Designing an antibody Fv against a DivIVA domain-containing protein

The target is a DivIVA domain-containing protein, or possibly one domain of it: MDESRRTPDGDIFTPPVVVRPPTRGARPYRRVEIYGRLVGKAYTAEDVAEFIRRAGVDDPDLDDPDLVGWRGGDATVWTAE

The starting Fv is: VH: QVQLQESGPGLVKPSETLSLTCTVSGFINLLRNYHWVRQAPGKGLEWLGVINAYGDTNYNTPFTSRLTISVDTSKNQFSLKLSSVTAADTAVYYCARSLGNSGLHWGQGTLVTVSS VL: EIVLTQSPDFQSVTPKEKVTITCRASQSVSNYLHWYQQKPDQSPKLLIKHASTLQSGIPSRFSGSGSGTDFTLTINSLEAEDAATYYCQQSNSYPLTFGQGTKLEIK

Modelled complex:
Amino acid sequence: MDESRRTPDGDIFTPPVVVRPPTRGARPYRRVEIYGRLVGKAYTAEDVAEFIRRAGVDDPDLDDPDLVGWRGGDATVWTAE
Amino acid sequence: QVQLQESGPGLVKPSETLSLTCTVSGFINLLRNYHWVRQAPGKGLEWLGVINAYGDTNYNTPFTSRLTISVDTSKNQFSLKLSSVTAADTAVYYCARSLGNSGLHWGQGTLVTVSS
Amino acid sequence: EIVLTQSPDFQSVTPKEKVTITCRASQSVSNYLHWYQQKPDQSPKLLIKHASTLQSGIPSRFSGSGSGTDFTLTINSLEAEDAATYYCQQSNSYPLTFGQGTKLEIK
């Protein structure tokens, strides 16, 4: 996992929002980062949309690669297999 | 549509510091990058640097010793200071914003003249 | 630093004709190449992002193509209002860089 995305010196291909892979366990979740800073846990894609709305983007397109980078599965993947 | 507005003195003396502010309508967004770009009269576009809402910066190499970009999220502003200016720094200065690696959306620009 | 070289520097064009502007990068920029229009005394306006994505409010006569190092902006049927200077810009790596510009005039 590339943690260098917090600064402009990092990889500028990294979108501002990164969604980590789902955790294992009975109640999986995905950690959400904004510019490499952990902002919370998401249990669904709508939770990710809500983090983005709170950050100031009113109608987020979760498939927009300029906005969201999905790690370990796209927006439909919410379990570790 | 006007979402970014540059402000500051239009005339700066040589050797002094050029100081500009960009006011963002609404607020400084946590997900966007904020840029300064300049254009000398009759010349092309020159990227100066970028800042995000967390204060992380990247400066174009020729400017690393003279340029400071800052952000004040409580005022919805980011700013430019360019020290030790000469006539070569005369240009229209634009603020701009982007989402990730997307293209730039520009303010109206402000002319700064460096002259005695 | 990635150098972007545009061609031509200047072109005088008859209305309704097709115009092609090229941008060549000194190394690959993938599809992180954007096009801007700048009219006299105005700020640049984003026309196309990521080589080919036409921005909202931009007429469909504008299109972009290419990837890697060779990119093209096309105006399919030139209108008088298209007289402007056009710039390409890469966002593949810091520093962000612009082409030198292509000035279009109407005959």

The site includes the target's N-terminal loop around P8, a hydrophobic patch of P16, V17, I34, I52, A55 and V57, and nearby Y35, R37 and D66. At the outset VH L31 rests on the patch, while VH Y54 lies against I34, Y35 and R37. Binder residues always carry VH or VL, and the rest belong to the target. Numbering is sequential along each chain rather than following an antibody scheme.

All structures and binding changes here are computed predictions, not measurements. The starting Fv is the first running best.

1. VH N33 hydrogen-bonds to Y35, VL Y94 touches P8 and I12, and VL L96 has no steady contact. What do VH N33->P, VL Y94->N and VL L96->H do to binding? They greatly impair predicted binding and are dropped. No reliable pose emerges, but proline cannot keep asparagine's side-chain hydrogen bond, and removing the aromatic ring may cost packing.

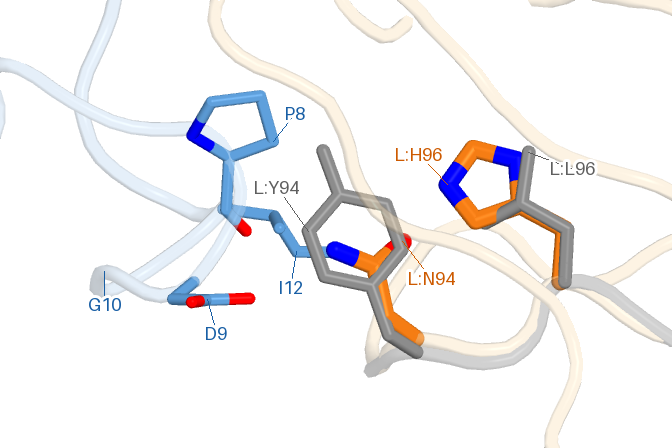
VL Y94->N and VL L96->H are laid onto the earlier pose near P8, D9 and I12, with old side chains gray, new ones orange and target residues blue. In every panel, a dashed line is a polar contact in that particular model; a bond that most other predictions lack is treated as absent in the text.

2. VH D56 touches P8 and forms a salt bridge with R37, VH L99 meets D66 and L67, and VL S93 grazes I12. Could you say whether VH D56->I, VH L99->V and VL S93->L are favourable? No, they are predicted to be strongly unfavourable, and the running best stands. The new contacts are uncertain; valine's shorter reach may contribute.

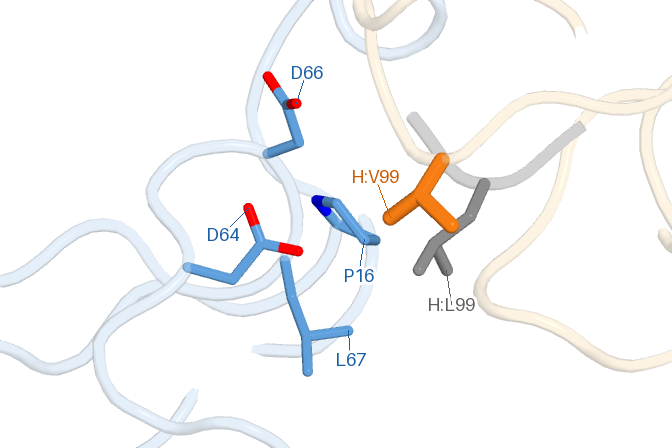
VH L99->V is shown with P16, D66 and L67.

3. VH N29 lies against G56, VH N101 against F13, and VL S93 brushes I12. What would you expect from VH N29->V, VH N101->D and VL S93->T? Expect weaker binding, so none is kept. The pose is unresolved, though an added negative charge may be unwelcome at a site containing D9 and D66.

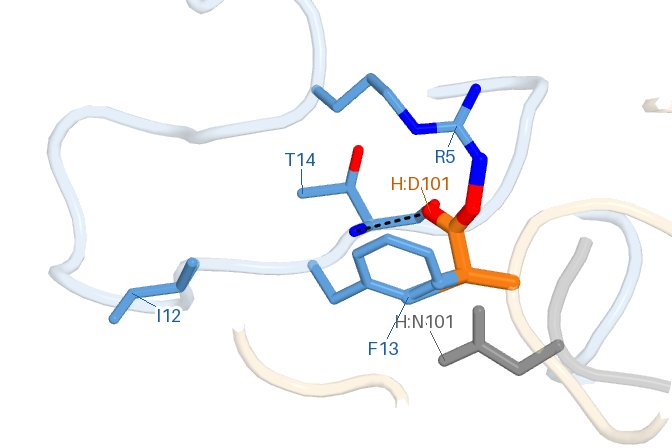
VH N101->D appears beside I12, F13 and T14.

4. VH N33 hydrogen-bonds to Y35, VH T57 skims P8 and D9, and VH N101 touches F13. If we introduce VH N33->Y, VH T57->Y and VH N101->W, should the binder improve? No, expect no meaningful change; the running best stays. VH Y33 packs against Y35 without the hydrogen bond, and VH W101 retains F13. VH Y57 meets R5 and R6 and makes backbone hydrogen bonds with R5 and T7. Gains and losses may cancel.

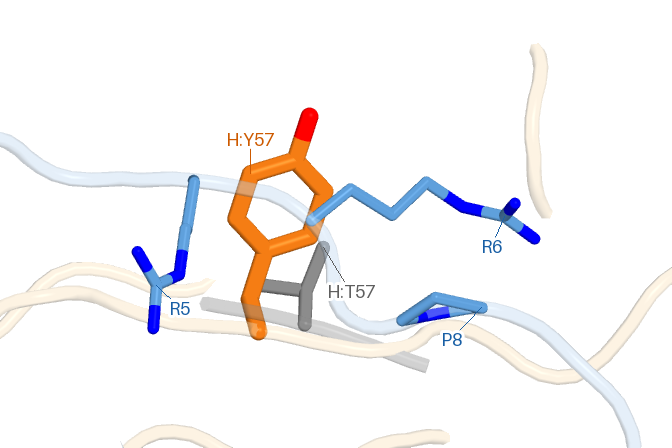
VH T57->Y is shown with R5, R6 and P8.

5. VH L30 holds A55 through packing and a backbone hydrogen bond, VH Y54 touches I34, Y35 and R37, and VH G100 grazes P16 and D66. Is the binder worse after VH L30->W, VH Y54->W and VH G100->K? Yes, it is predicted to bind far worse and is discarded. Its placement is uncertain, but three larger side chains could crowd the interface.

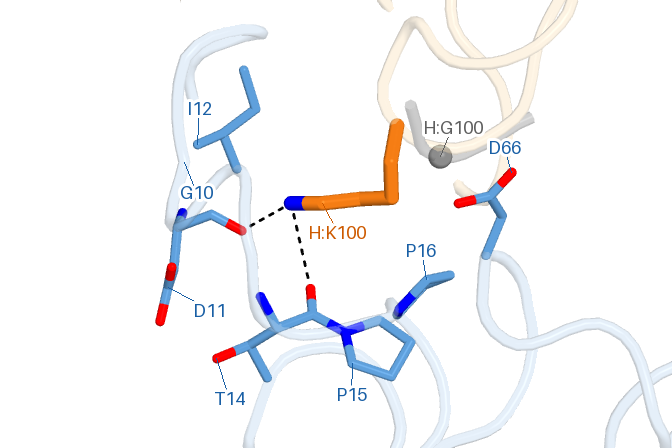
VH G100->K appears with D11, P16 and D66.

6. VH Y54 lies along I34, Y35 and R37, VH S102 touches D66, and VL S93 just reaches I12. What do VH Y54->W, VH S102->A and VL S93->F do to binding? They impair predicted binding and are not retained. There is no dependable structure, but tryptophan may fit tyrosine's space poorly, and alanine removes a hydroxyl beside an acidic residue.

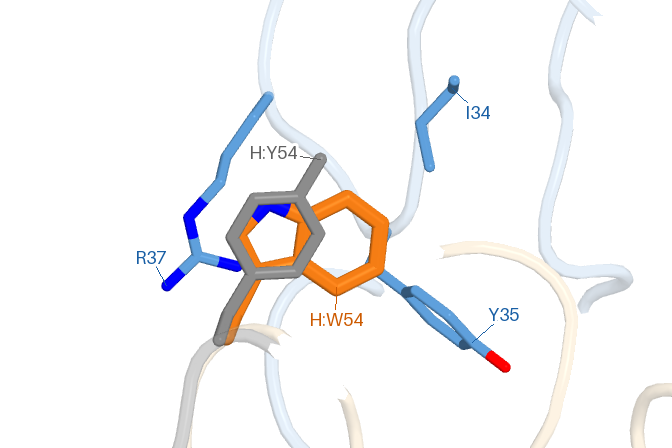
VH Y54->W is laid onto the earlier pose beside I34, Y35 and R37.

7. VH N52 lightly touches P8 and Y35, VH S102 meets D66, and VL S91 has no consistent partner. Could you say whether VH N52->P, VH S102->G and VL S91->I are favourable? No, the prediction is strongly unfavourable, and they are dropped. The contacts cannot be assigned. Proline restricts a backbone and glycine loosens it, so either could disturb its loop.

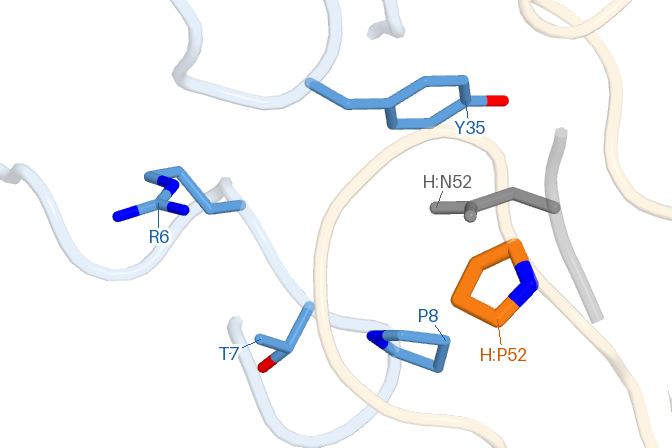
VH N52->P is overlaid on the earlier pose near T7, P8 and Y35.

8. VH D56 touches P8 and pairs with R37, VH N101 meets F13, and VL Y94 meets P8 and I12. What would you expect from VH D56->W, VH N101->W and VL Y94->W? Expect weaker binding; the running best is unchanged. No clear pose results. Design 4 accommodates VH W101, which suggests that bulk at the other two positions is more troublesome.

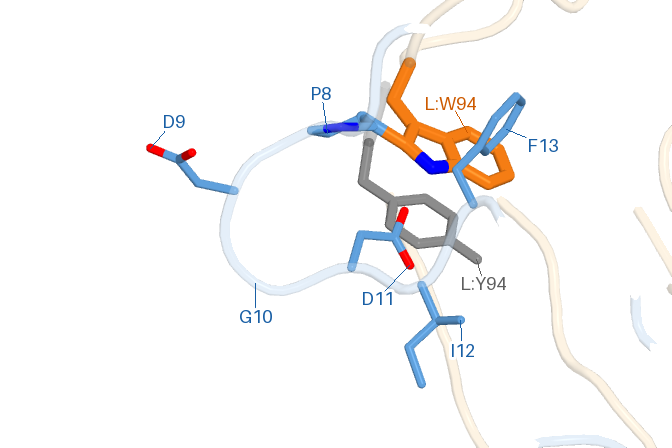
VL Y94->W is shown with P8, I12 and F13.

9. VH F27 touches G56, VH Y54 covers I34, Y35 and R37, and VL Y32 has no stable contact. If we introduce VH F27->Y, VH Y54->V and VL Y32->V, should the binder improve? No, expect a decline, so these are set aside. The arrangement is unresolved, but valine probably cannot span the surface that the VH Y54 ring covers.

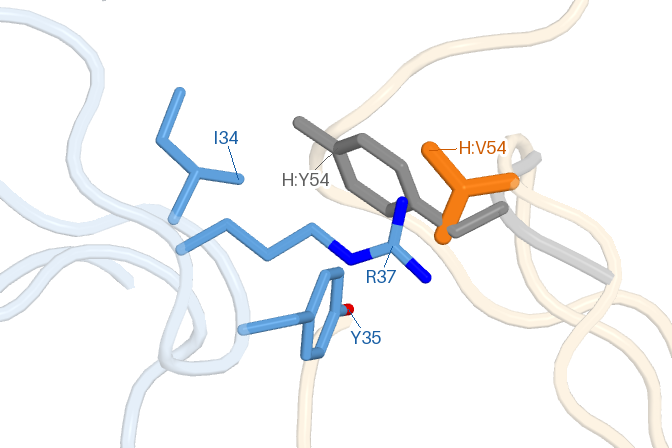
VH Y54->V appears beside I34, Y35 and R37.

10. VH T57 brushes P8 and D9, VH G100 brushes P16 and D66, and VH N101 rests on F13. Is the binder worse after VH T57->L, VH G100->M and VH N101->H? Yes, predicted binding is far worse, and nothing carries forward. The pose is uncertain. Like lysine in design 5, methionine may be too long for VH position 100.

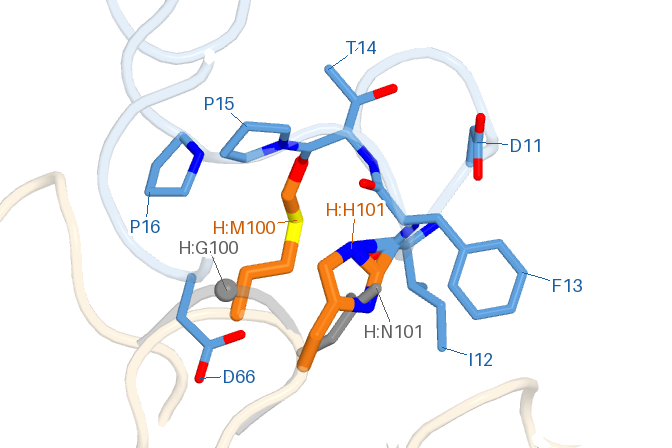
VH G100->M and VH N101->H are shown with F13, P16 and D66.

11. VH L30 packs against A55 and bonds to its backbone, VH N33 hydrogen-bonds to Y35, and VH Y54 meets I34, Y35 and R37. What do VH L30->I, VH N33->V and VH Y54->R do to binding? They impair modelled binding and are rejected. Without a trustworthy pose, plausible causes include the missing hydrogen bond and repulsion between the new arginine and R37.

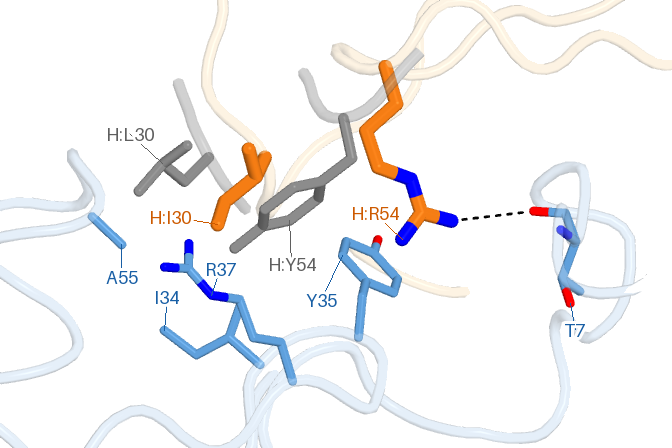
VH Y54->R and VH L30->I appear with I34, Y35, R37 and A55.

12. VH D56 contacts P8 and bridges to R37, VH N101 touches F13, and VL S91 has no regular contact. Could you say whether VH D56->V, VH N101->V and VL S91->V are favourable? They are predicted to be neutral, so the running best stays. VH V56 only grazes G10, and VL V91 grazes F13. VH V101 packs against I12 and F13 and makes a backbone hydrogen bond with I12, which VL L96 now touches too. The salt bridge seems dispensable, at least when other contacts compensate.

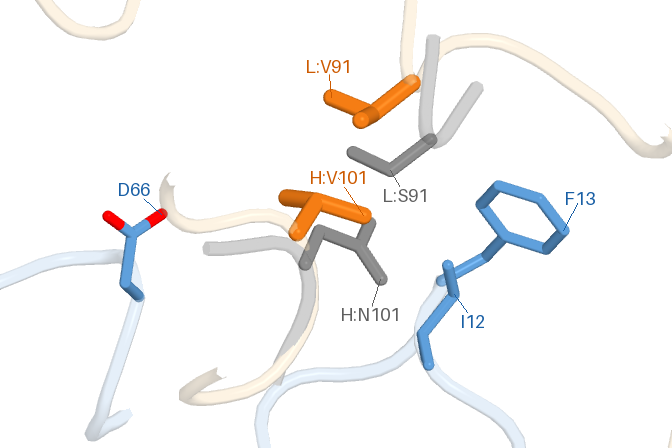
VH N101->V and VL S91->V are shown with I12, F13 and D66.

13. VH L30 packs and hydrogen-bonds with A55, while VH N52 skims P8 and Y35 and VL S93 skims I12. What would you expect from VH L30->G, VH N52->W and VL S93->F? Expect much weaker binding; none is kept. The complex has no settled geometry, but glycine gives up leucine's packing, and the two new aromatics may lack room.

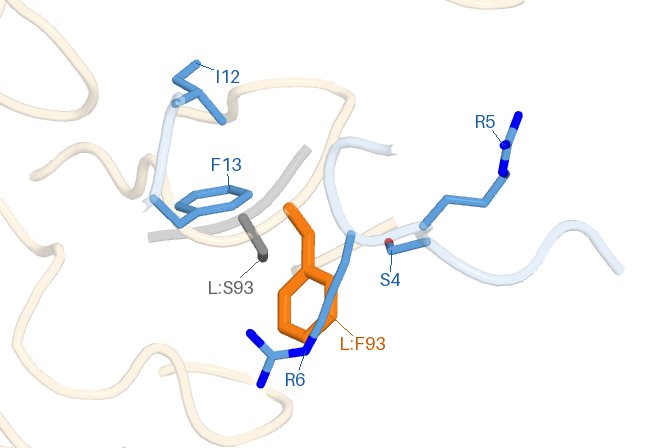
VL S93->F appears with R5, I12 and F13.

14. VH N29 touches G56, VH N101 touches F13, and VL Y94 touches P8 and I12. If we introduce VH N29->Y, VH N101->R and VL Y94->F, should the binder improve? Yes, a large improvement is expected, and this design becomes the running best. In a shifted pose, VH Y29 covers A55 and G56, VH R101 keeps F13, and VL F94 meets I12 and F13. VH L30 gains I34, VH R32 hydrogen-bonds to the G56 backbone, and VH L31 trades its backbone hydrogen bond to Y35 for one with A55. VH L99 loses L67, and VH S102 loses D66. Closer seating of the first VH loop around A55 may explain the gain, though no single change can take the credit.

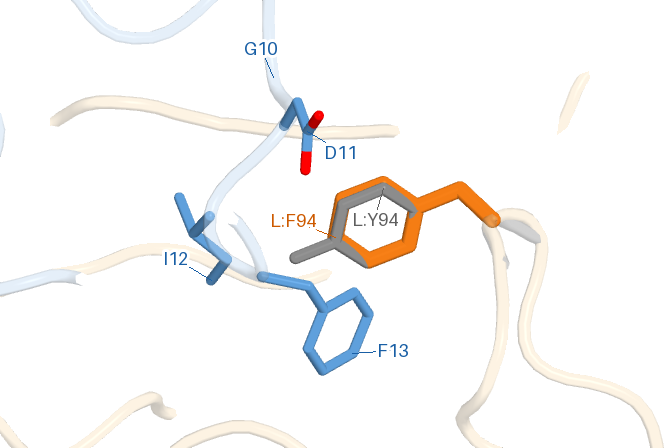
VL Y94->F is shown near I12 and F13, with the old binder laid onto the new pose.

15. VH Y34 has no steady contact, VH R101 rests on F13, and VL F94 on I12 and F13. Is the binder worse than the running best after VH Y34->W, VH R101->N and VL F94->Y? Yes, it is predicted to bind far worse and is dropped. Its contacts are undetermined. The two reversions may undo part of design 14's gain, or tryptophan may distort the first VH loop.

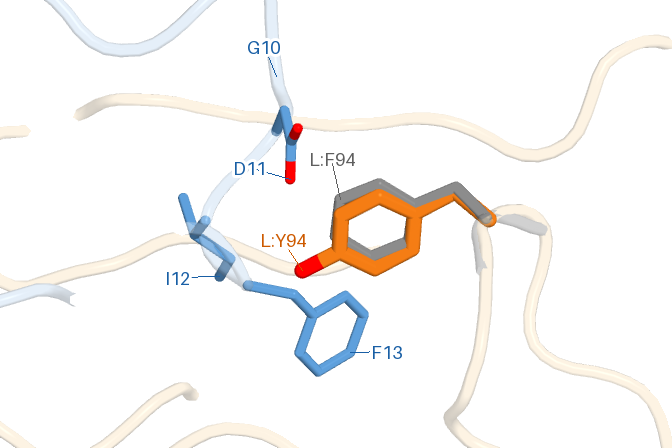
VL F94->Y is laid onto the earlier pose beside D11, I12 and F13.

16. VH Y29 covers A55 and G56, VH L31 sits on the hydrophobic patch and bonds to the A55 backbone, and VH Y54 meets I34, Y35 and R37. What do VH Y29->M, VH L31->W and VH Y54->F do to binding? They severely impair predicted binding, and the running best holds. No reliable pose is available, but tryptophan may be too large for a spot where leucine is already closely surrounded.

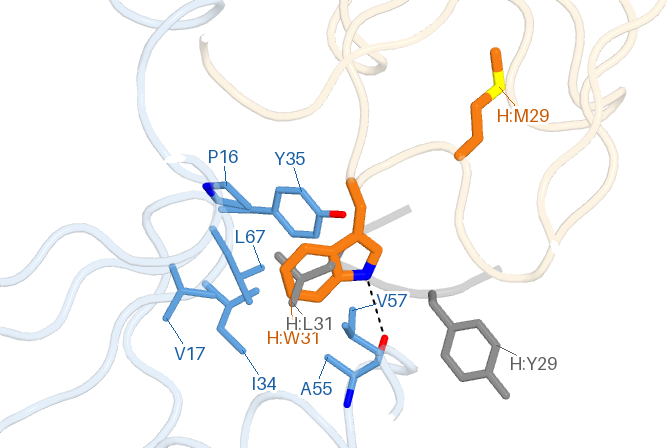
VH L31->W and VH Y29->M appear with P16, V17, I34, A55 and V57.

17. VH G100 now grazes F13, VL F94 touches I12 and F13, and VL L96 touches F13. Could you say whether VH G100->T, VL F94->L and VL L96->Y are favourable? Yes, they are predicted to be favourable, and all enter the running best. The pose shifts again. VH T100 hydrogen-bonds to D9 and Y35 and packs against D9 and P16, VL L94 meets T7, and VL Y96 and VH N33 also hydrogen-bond to D9. VH R32 gains packing with G56 and VH V50 with P8, while VH R101 leaves F13. Hydroxyl and amide donors suit a carboxylate, so the network around D9 probably outweighs the lost F13 contacts.

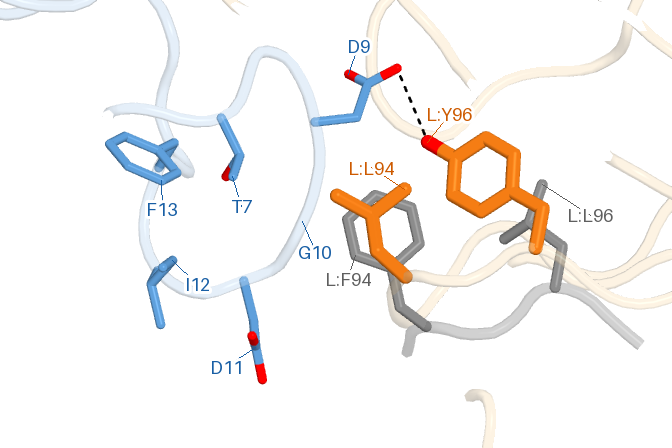
VL F94->L and VL L96->Y are shown with T7, D9, I12 and F13.

18. VH Y54 lies against I34, Y35 and R37, VH G55 has no consistent contact, and VH R101 now forms a salt bridge with D66. What would you expect from VH Y54->W, VH G55->R and VH R101->H? Expect much weaker binding, so the running best stands. The pose is unclear, but mostly neutral histidine would likely forfeit the salt bridge, and replacing glycine could strain the second VH loop.

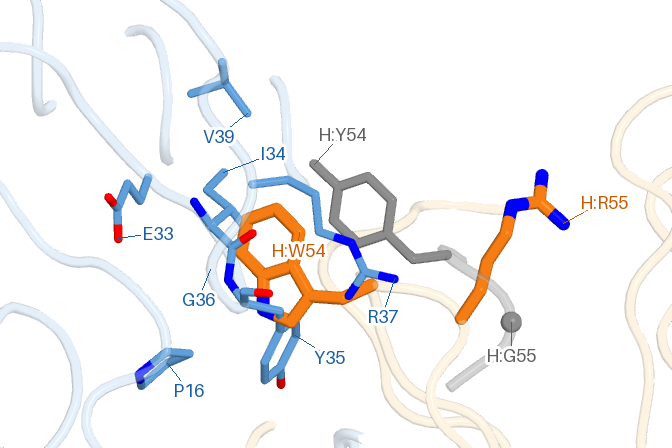
VH Y54->W and VH G55->R are overlaid on the earlier pose near I34, Y35 and R37.

The overall best is design 17, predicted to bind far better than the start. It carries VH N29->Y, VH G100->T, VH N101->R, VL Y94->L (by way of phenylalanine) and VL L96->Y.

Its sequence is: VH: QVQLQESGPGLVKPSETLSLTCTVSGFIYLLRNYHWVRQAPGKGLEWLGVINAYGDTNYNTPFTSRLTISVDTSKNQFSLKLSSVTAADTAVYYCARSLTRSGLHWGQGTLVTVSS VL: EIVLTQSPDFQSVTPKEKVTITCRASQSVSNYLHWYQQKPDQSPKLLIKHASTLQSGIPSRFSGSGSGTDFTLTINSLEAEDAATYYCQQSNSLPYTFGQGTKLEIK

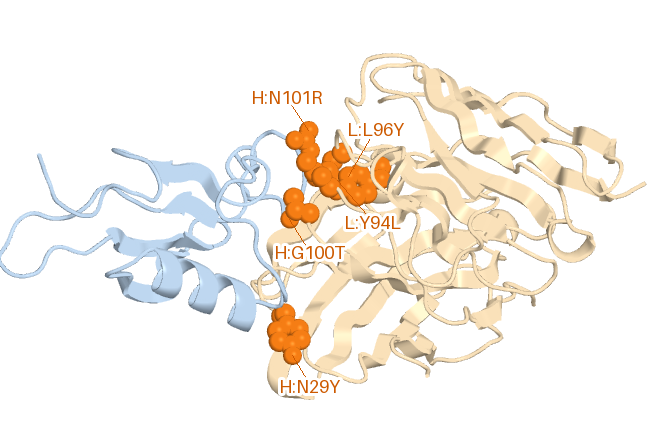
The whole final complex shows the target in pale blue and the binder in pale orange, with side chains that differ from the start as orange spheres.

The predictions favour a binder that seats its first VH loop on the hydrophobic patch. VH L31 occupies the centre, VH L30 packs against I34 and A55, aromatic VH Y29 covers A55 and G56, and VH R32 hydrogen-bonds to the G56 backbone. Alongside, they favour tyrosine at VH position 54, spanning I34, Y35 and R37.

For the polar part of the site, they favour hydrogen-bond donors around D9: VH N33 and compact VH T100, which both also reach Y35, and VL Y96. VH R101 and VL Y32 engage D66, while VH D56 pairs with R37, a bridge that appears replaceable. Moderate hydrophobic side chains, VH V50 and VL L94, meet P8 and T7 respectively.

Because the changes come in groups, the warnings are inferences. The predictions disfavour designs that replace VH L30, VH L31 or VH Y54, put proline at VH position 33 or 52, place a long side chain at VH position 100, or enlarge VL S93. This target appears to prefer closely fitted hydrophobic side chains and well-placed donors over added bulk alone.